User: A loop tyrosine lies near a strand phenylalanine and glutamate at the binding site of this target, a DUF4377 domain-containing protein from Bacteroidota.

The target is: MAHQSEELRWKISHYRMPCQGEGVQLCYLVSEKGGEAEFFYDSIDEFEYEWGYNYEIVVEKREIDEPMADGSSFRYRLKKQISKEKVAAGLRFELPLVVDNYRLVESDGNHCLYFGSVRISSGPTSCDSLVSGQLGVFQHMNGGLRLVEMR

The starting minibinder is: MNIYDAAKELFWRLFARVKSGEDLERVMAEFERRIAARFGGEPPEILESVFARKRFAFVTRYVANRNRRAEQ

The two are predicted to dock like this:
Amino acid sequence: MAHQSEELRWKISHYRMPCQGEGVQLCYLVSEKGGEAEFFYDSIDEFEYEWGYNYEIVVEKREIDEPMADGSSFRYRLKKQISKEKVAAGLRFELPLVVDNYRLVESDGNHCLYFGSVRISSGPTSCDSLVSGQLGVFQHMNGGLRLVEMR
Amino acid sequence: MNIYDAAKELFWRLFARVKSGEDLERVMAEFERRIAARFGGEPPEILESVFARKRFAFVTRYVANRNRRAEQ
């Protein structure tokens, strides 16, 4: 049976954002040429994302025969990577640290991890003393993120 | 607990407006008025979960927008 498919040209930002679908997950920030970035809740098959790079890619959006349990009717696959550009070493960007009961930064004993997976290189400041509404200002670094300040 | 949750929700909404550049004095005055109006009631727990989702969305979108503008 032939499936309908569509090619999309996306820019994907150098960081991901916590987002709330059925549960809290990490979203890509995706934009089309000339458009605003939007949260993208799905995965992109064969796309190996690294924090710290801006991507421009072509994605094949394919309709699936049976919707997935989460209600998704589409699968997305990397068709072509047009560019992968490392952002400037000093680029600063913000991420939320705690939102209500969602602790987006947690300790593994020696280091804080963003969303359980991205290591945060921080000074003597503990990630256990964070409060709701706090934001972190970060820079990319080898092996993770550097926390520059909190606000 | 319900009263504290409503105040927390109000705080989060008003905090986001401050971060978006609204006048701090005006926002704080609004916070005080709305806290006083809600002091004698308790919101249902079901409403709490809806407001919690809105706080999450508001914060994450605020941060994403700030990052985008800083890169322009």

How do they meet?

Model: Mainly through the binder's third helix, which runs from the target's Gln20 and Val99, past Met17 and Phe39, to that tyrosine, Tyr15. All structures and outcomes here are computed predictions, untested by experiment.

User: Is the binder worse after R53H+N67M?

Model: Yes, it is predicted to bind far worse, with no reliable pose. The binder's Arg53 rests against the target's Gln20, and Asn67 hydrogen-bonds to the target's Tyr15 and Glu94 backbone. Methionine lacks that amide, a plausible cost, though either change could be responsible.

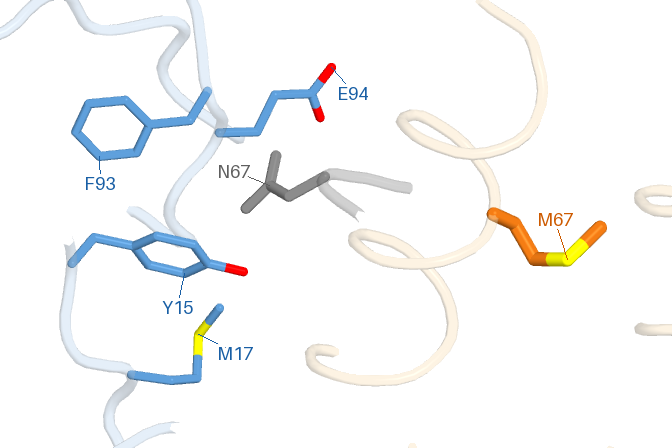
N67M laid onto the earlier pose near Tyr15, Phe93 and Glu94, with the old side chain gray, the new one orange and target residues blue. In every panel, a dashed line is a polar contact in that particular model; the description keeps to bonds found in a majority of the models.

User: Is W12Q+R53K+T60W beneficial, detrimental or neutral?

Model: Strongly detrimental, as modelled. Gln12 loses tryptophan's hydrogen bond to the target's Asp100, while Lys53 still touches Gln20. Trp60 keeps the target's Met17 and Phe39, but the binder shifts and Ala64 leaves Phe39, perhaps because tryptophan is too bulky.

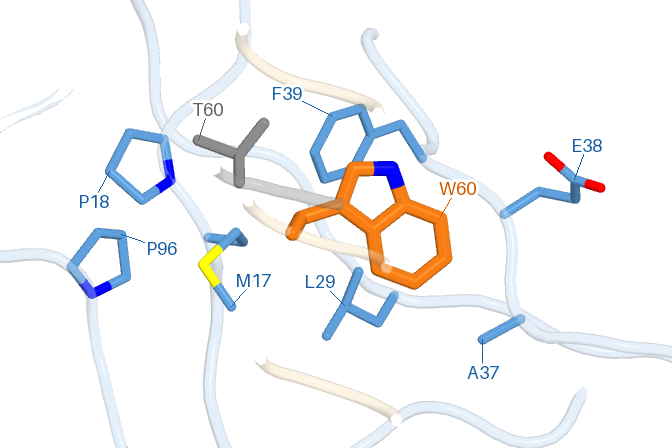
T60W with the target's Met17, Pro18 and Phe39.

User: Good or bad for binding: A52L+N67Q?

Model: Very bad, by prediction, and the placement becomes uncertain. The binder's Ala52 only grazes the target's Asp100, where leucine adds bulk. Gln67 retains an amide, but its extra carbon may misalign the hydrogen bonds.

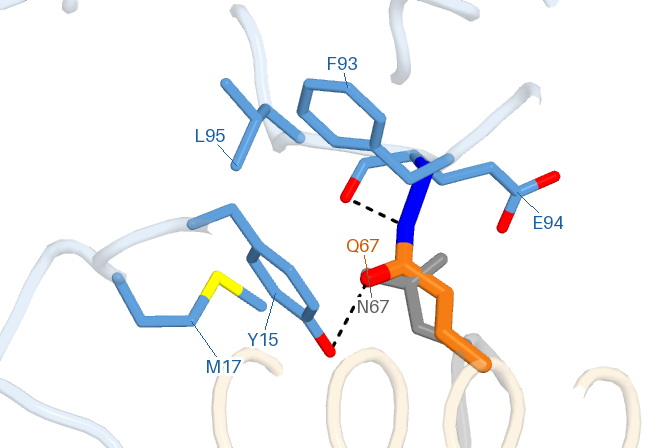
N67Q with the target's Tyr15, Phe93 and Glu94.

User: Does K19V+R66Y bind worse than the incumbent?

Model: Yes, far worse in the prediction, without a dependable pose. In the first helix, Lys19 hydrogen-bonds to the target's Gly133 backbone, which valine's side chain cannot do. Tyr66 lacks the charge for arginine's salt bridge to the target's Glu94.

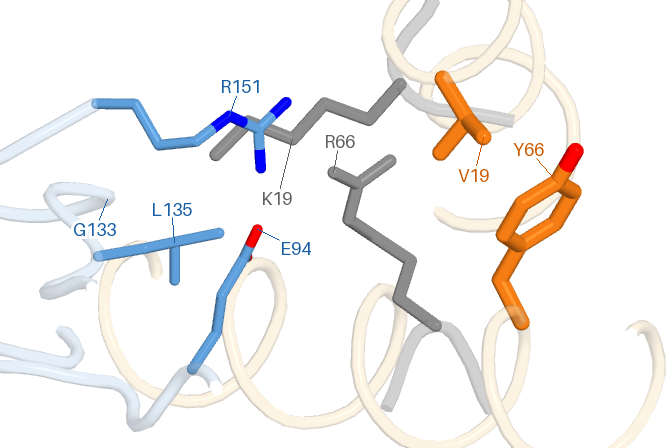
K19V+R66Y laid onto the earlier pose near the target's Glu94, Gly133 and Leu135.

User: Which label fits K8T+F56D?

Model: Detrimental, by a large computed margin, with no trustworthy pose. The binder's Lys8 only skims the target's Asp100, but Phe56 nestles among the target's Pro18, Cys19, Val24, Val99 and Tyr102. Burying a charge in that largely nonpolar patch is probably costly.

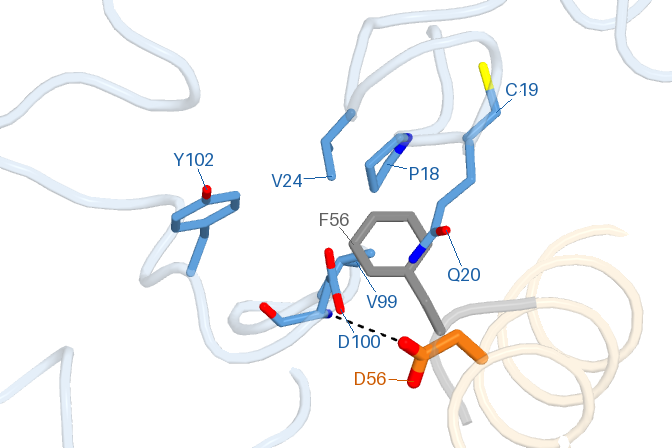
F56D with the target's Pro18, Val24, Val99 and Tyr102.

User: Is R13E+E32D+Y62H good or bad?

Model: Very good for predicted binding, so it becomes the incumbent. Binder positions 13 and 32 make no lasting target contact before or after, and His62 gives up tyrosine's faint touch on the target's Leu135 and Arg151. Elsewhere, the binder's Lys19 and Arg61 gain salt bridges to the target's Glu36 and Glu38, while some packing is lost. The changed residues' own contacts do not explain the gain.

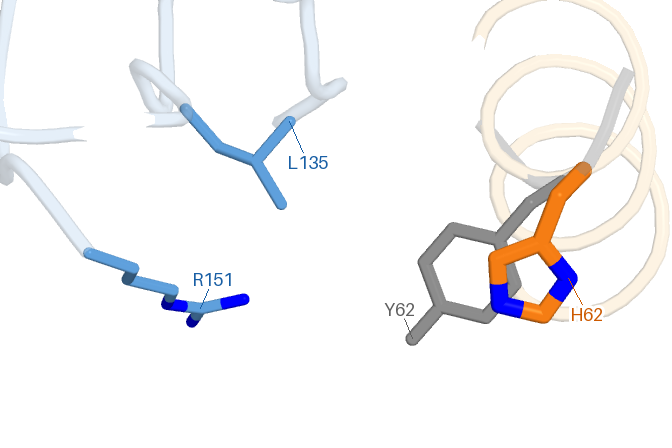
Y62H with the target's Leu135 and Arg151.

User: Does R61K+N67L weaken this incumbent?

Model: Yes, predicted binding falls steeply and no clear pose emerges. The binder's Arg61 engages the target's Glu38, Phe39 and Tyr41; lysine keeps the charge but has fewer hydrogen-bonding options. Leucine is roughly asparagine's shape, yet its side chain cannot hydrogen-bond to the target's Tyr15 or Glu94.

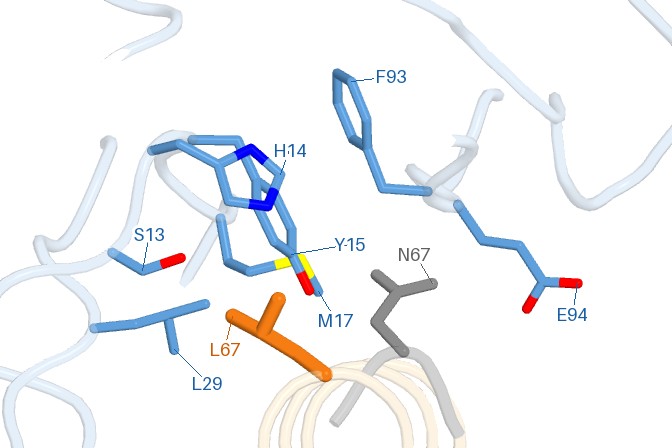
N67L with the target's Tyr15, Phe93 and Glu94.

User: How would you label R53Q+T60I+E71L?

Model: Heavily detrimental, as computed. Gln53 stays against the target's Gln20, and Ile60 adds its Pro18 and Pro96, so wider contact is no guarantee. Leu71 keeps the target's Leu91 but loses the hydrogen bond to His14. That loss, or the missing threonine hydroxyl, may matter.

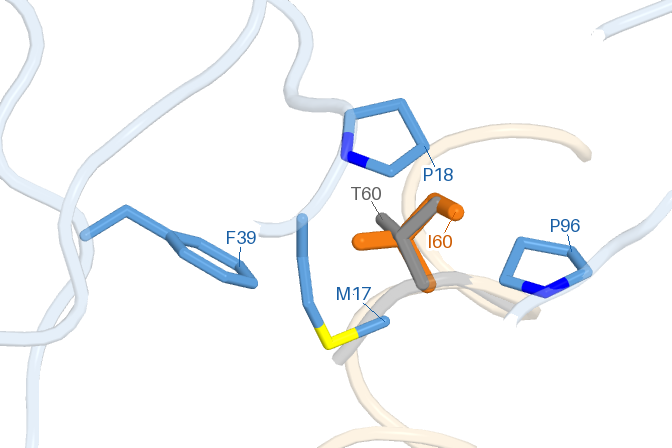
T60I with the target's Met17, Pro18, Phe39 and Pro96.

User: Good or bad: S20A+F56M?

Model: Good, with stronger predicted binding, and both changes carry forward. Binder position 20 has no stable target contact either way. Met56 trades the target's Pro18 and Cys19 for Gln20, keeping Val24, Val99 and Tyr102. The binder's Arg53 and Thr60 gain hydrogen bonds to the target's backbone at Glu22 and Pro18. Flexible methionine may let the helix settle, though alanine could also stabilize the first helix.

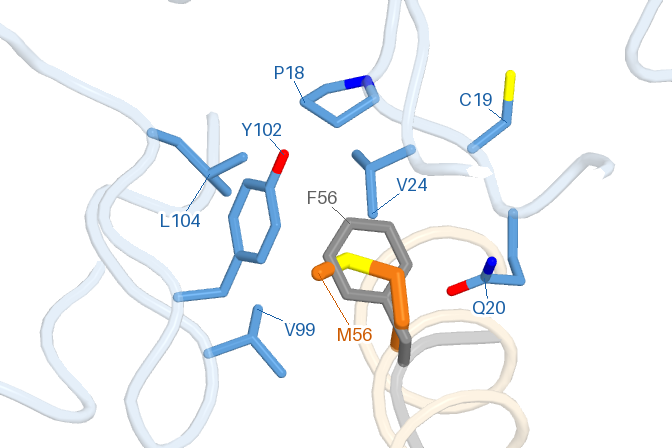
F56M with the target's Gln20, Val24, Val99 and Tyr102.

User: Is the binder worse with T60N+R66L?

Model: Yes, much worse, as modelled. Asn60 keeps the hydrogen bond to the target's Pro18 but no longer packs against it. Leu66 loses the salt bridge to the target's Glu94 and finds no substitute. The binder's Arg53 also loses its bond to the target's Glu22.

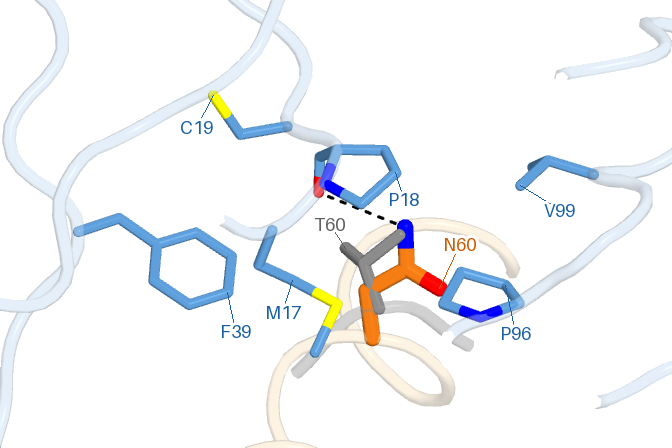
T60N with the target's Met17, Pro18 and Phe39.

User: What label does R66N+N67E get?

Model: Severely detrimental in the prediction, with the pose unresolved. Together the changes remove a positive charge and add a negative one beside the target's Glu94, plausibly turning attraction into repulsion.

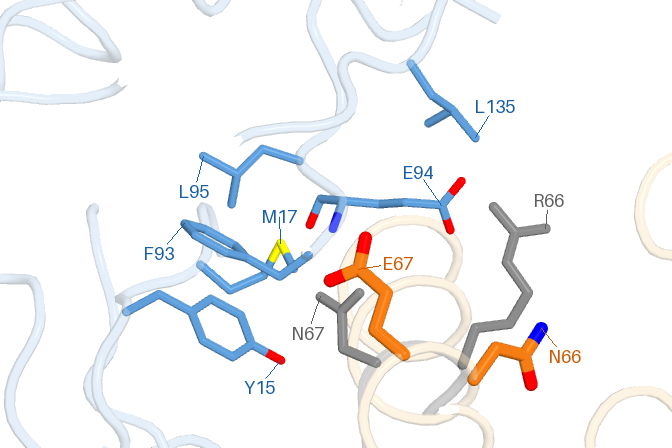
R66N+N67E laid onto the earlier pose near the target's Tyr15, Phe93 and Glu94.

User: Is R53Q+R55K good or bad for binding?

Model: Bad, as computed. Lys55 preserves the salt bridge to the target's Asp100. Gln53 still touches the target's Gln20 but loses arginine's hydrogen bonds to the Gly21 and Glu22 backbone, suggesting that reach matters. The salt bridge from the binder's Lys19 to the target's Glu36 also disappears.

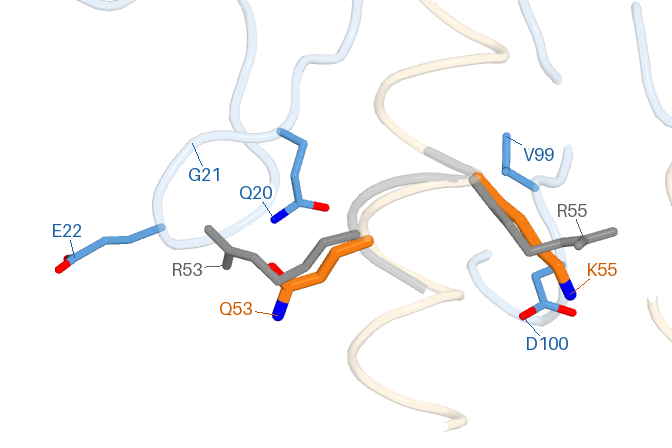
R53Q+R55K with the target's Gln20, Gly21, Glu22 and Asp100.

User: Does R55N+R61Q+R66I bind worse?

Model: Yes, it is expected to bind far worse, and has no convincing pose. The replaced arginines pair with the target's Asp100, Tyr41 and Glu94, respectively. Neutral side chains cannot form the salt bridges to those acids, though the blame cannot be divided.

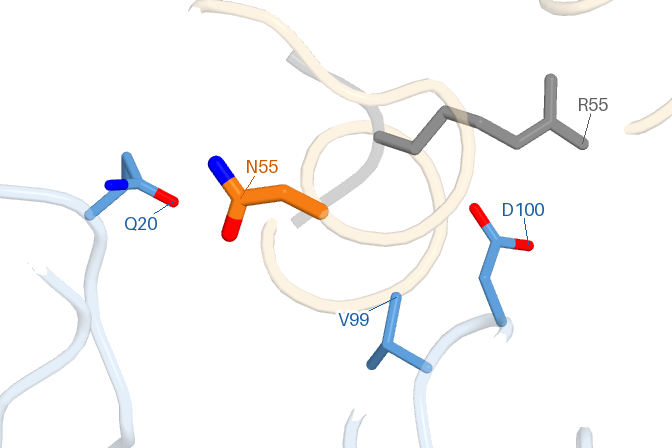
R55N laid onto the earlier pose near the target's Gln20, Val99 and Asp100.

User: Beneficial, detrimental or neutral: R61T+N67R?

Model: Sharply detrimental, by prediction, leaving the placement in doubt. Thr61 is probably too short to reach the target's Tyr41. Arg67 can donate hydrogen bonds but may be too long for asparagine's place between the target's Tyr15 and Glu94.

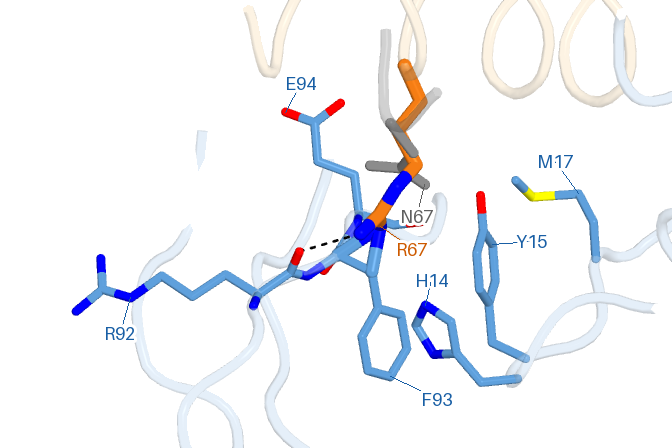
N67R with the target's Tyr15, Phe93 and Glu94.

User: Good or bad: M56L+E71F?

Model: Bad for predicted binding. Leu56 gains the target's Cys19 but loses Tyr102, and the backbone bonds made by the binder's Arg53 to Glu22 and Thr60 to Pro18 disappear. Branched leucine may seat the helix differently. Phe71 keeps the target's Leu91 but forfeits the His14 hydrogen bond.

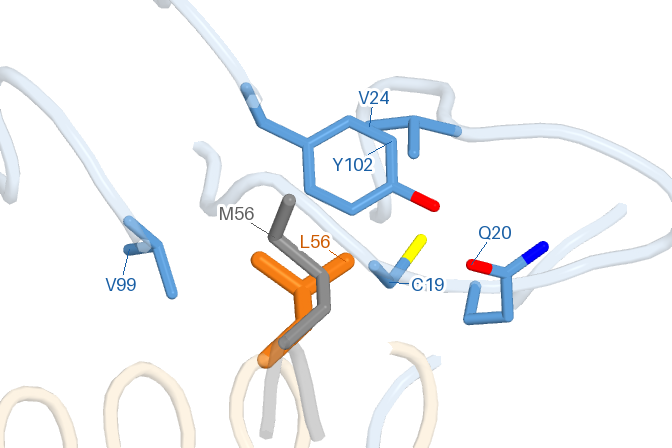
M56L with the target's Cys19, Val24, Val99 and Tyr102.

User: Is T60V+R61E+N67G worse than the incumbent?

Model: Yes, far worse as modelled, with no settled pose. Val60 lacks a hydroxyl to offer the target's Pro18, Glu61 puts negative charge near the target's Glu38, and Gly67 removes the amide while probably loosening the helix.

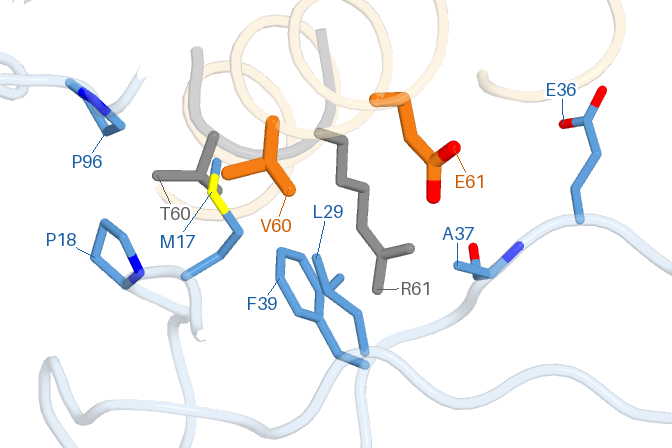
T60V+R61E with the target's Met17, Pro18, Glu36 and Phe39.

User: Which design is best overall?

Model: The one carrying R13E+S20A+E32D+F56M+Y62H, predicted to bind far better than the start, with a confidently modelled interface.

Its sequence is: MNIYDAAKELFWELFARVKAGEDLERVMAEFDRRIAARFGGEPPEILESVFARKRMAFVTRHVANRNRRAEQ

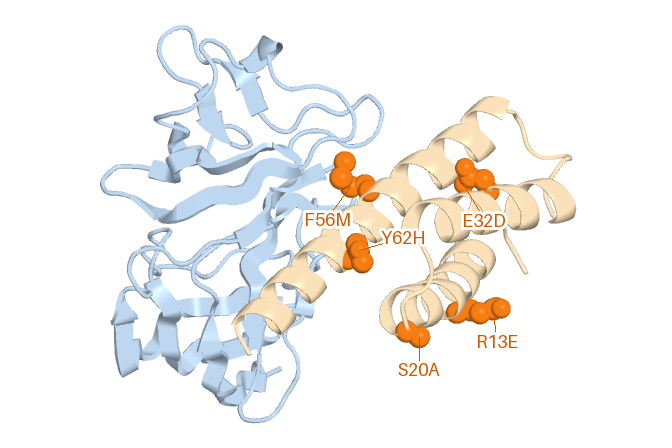
The final complex, with the target pale blue, the binder pale orange and side chains differing from the start as orange spheres.

User: What does this target want from a binder?

Model: The predictions favor a helix with nonpolar contacts framed by hydrogen bonds and positive charges. The binder's Met56 suits the target's Val24, Val99 and Tyr102 patch, while compact Val59, Val63 and Ala64 cover Val99, Met17 and Phe39. Position 60 favors threonine, which both packs and hydrogen-bonds at the target's Pro18. Position 67 favors asparagine, linking the target's Tyr15 and Glu94 backbone; every variant replacing it fares far worse.

Around these, the binder's Lys19, Arg55 and Arg66 pair with the target's Glu36, Asp100 and Glu94. Its Arg53, Arg61 and Glu71 hydrogen-bond to the target's Gly21–Glu22 backbone, Tyr41 and His14.

The predictions disfavor charge at binder position 56, bulk at 60, neutralizing the arginines, and trading polar anchors for hydrophobic residues. Since every step combines changes, each single-position preference remains an inference.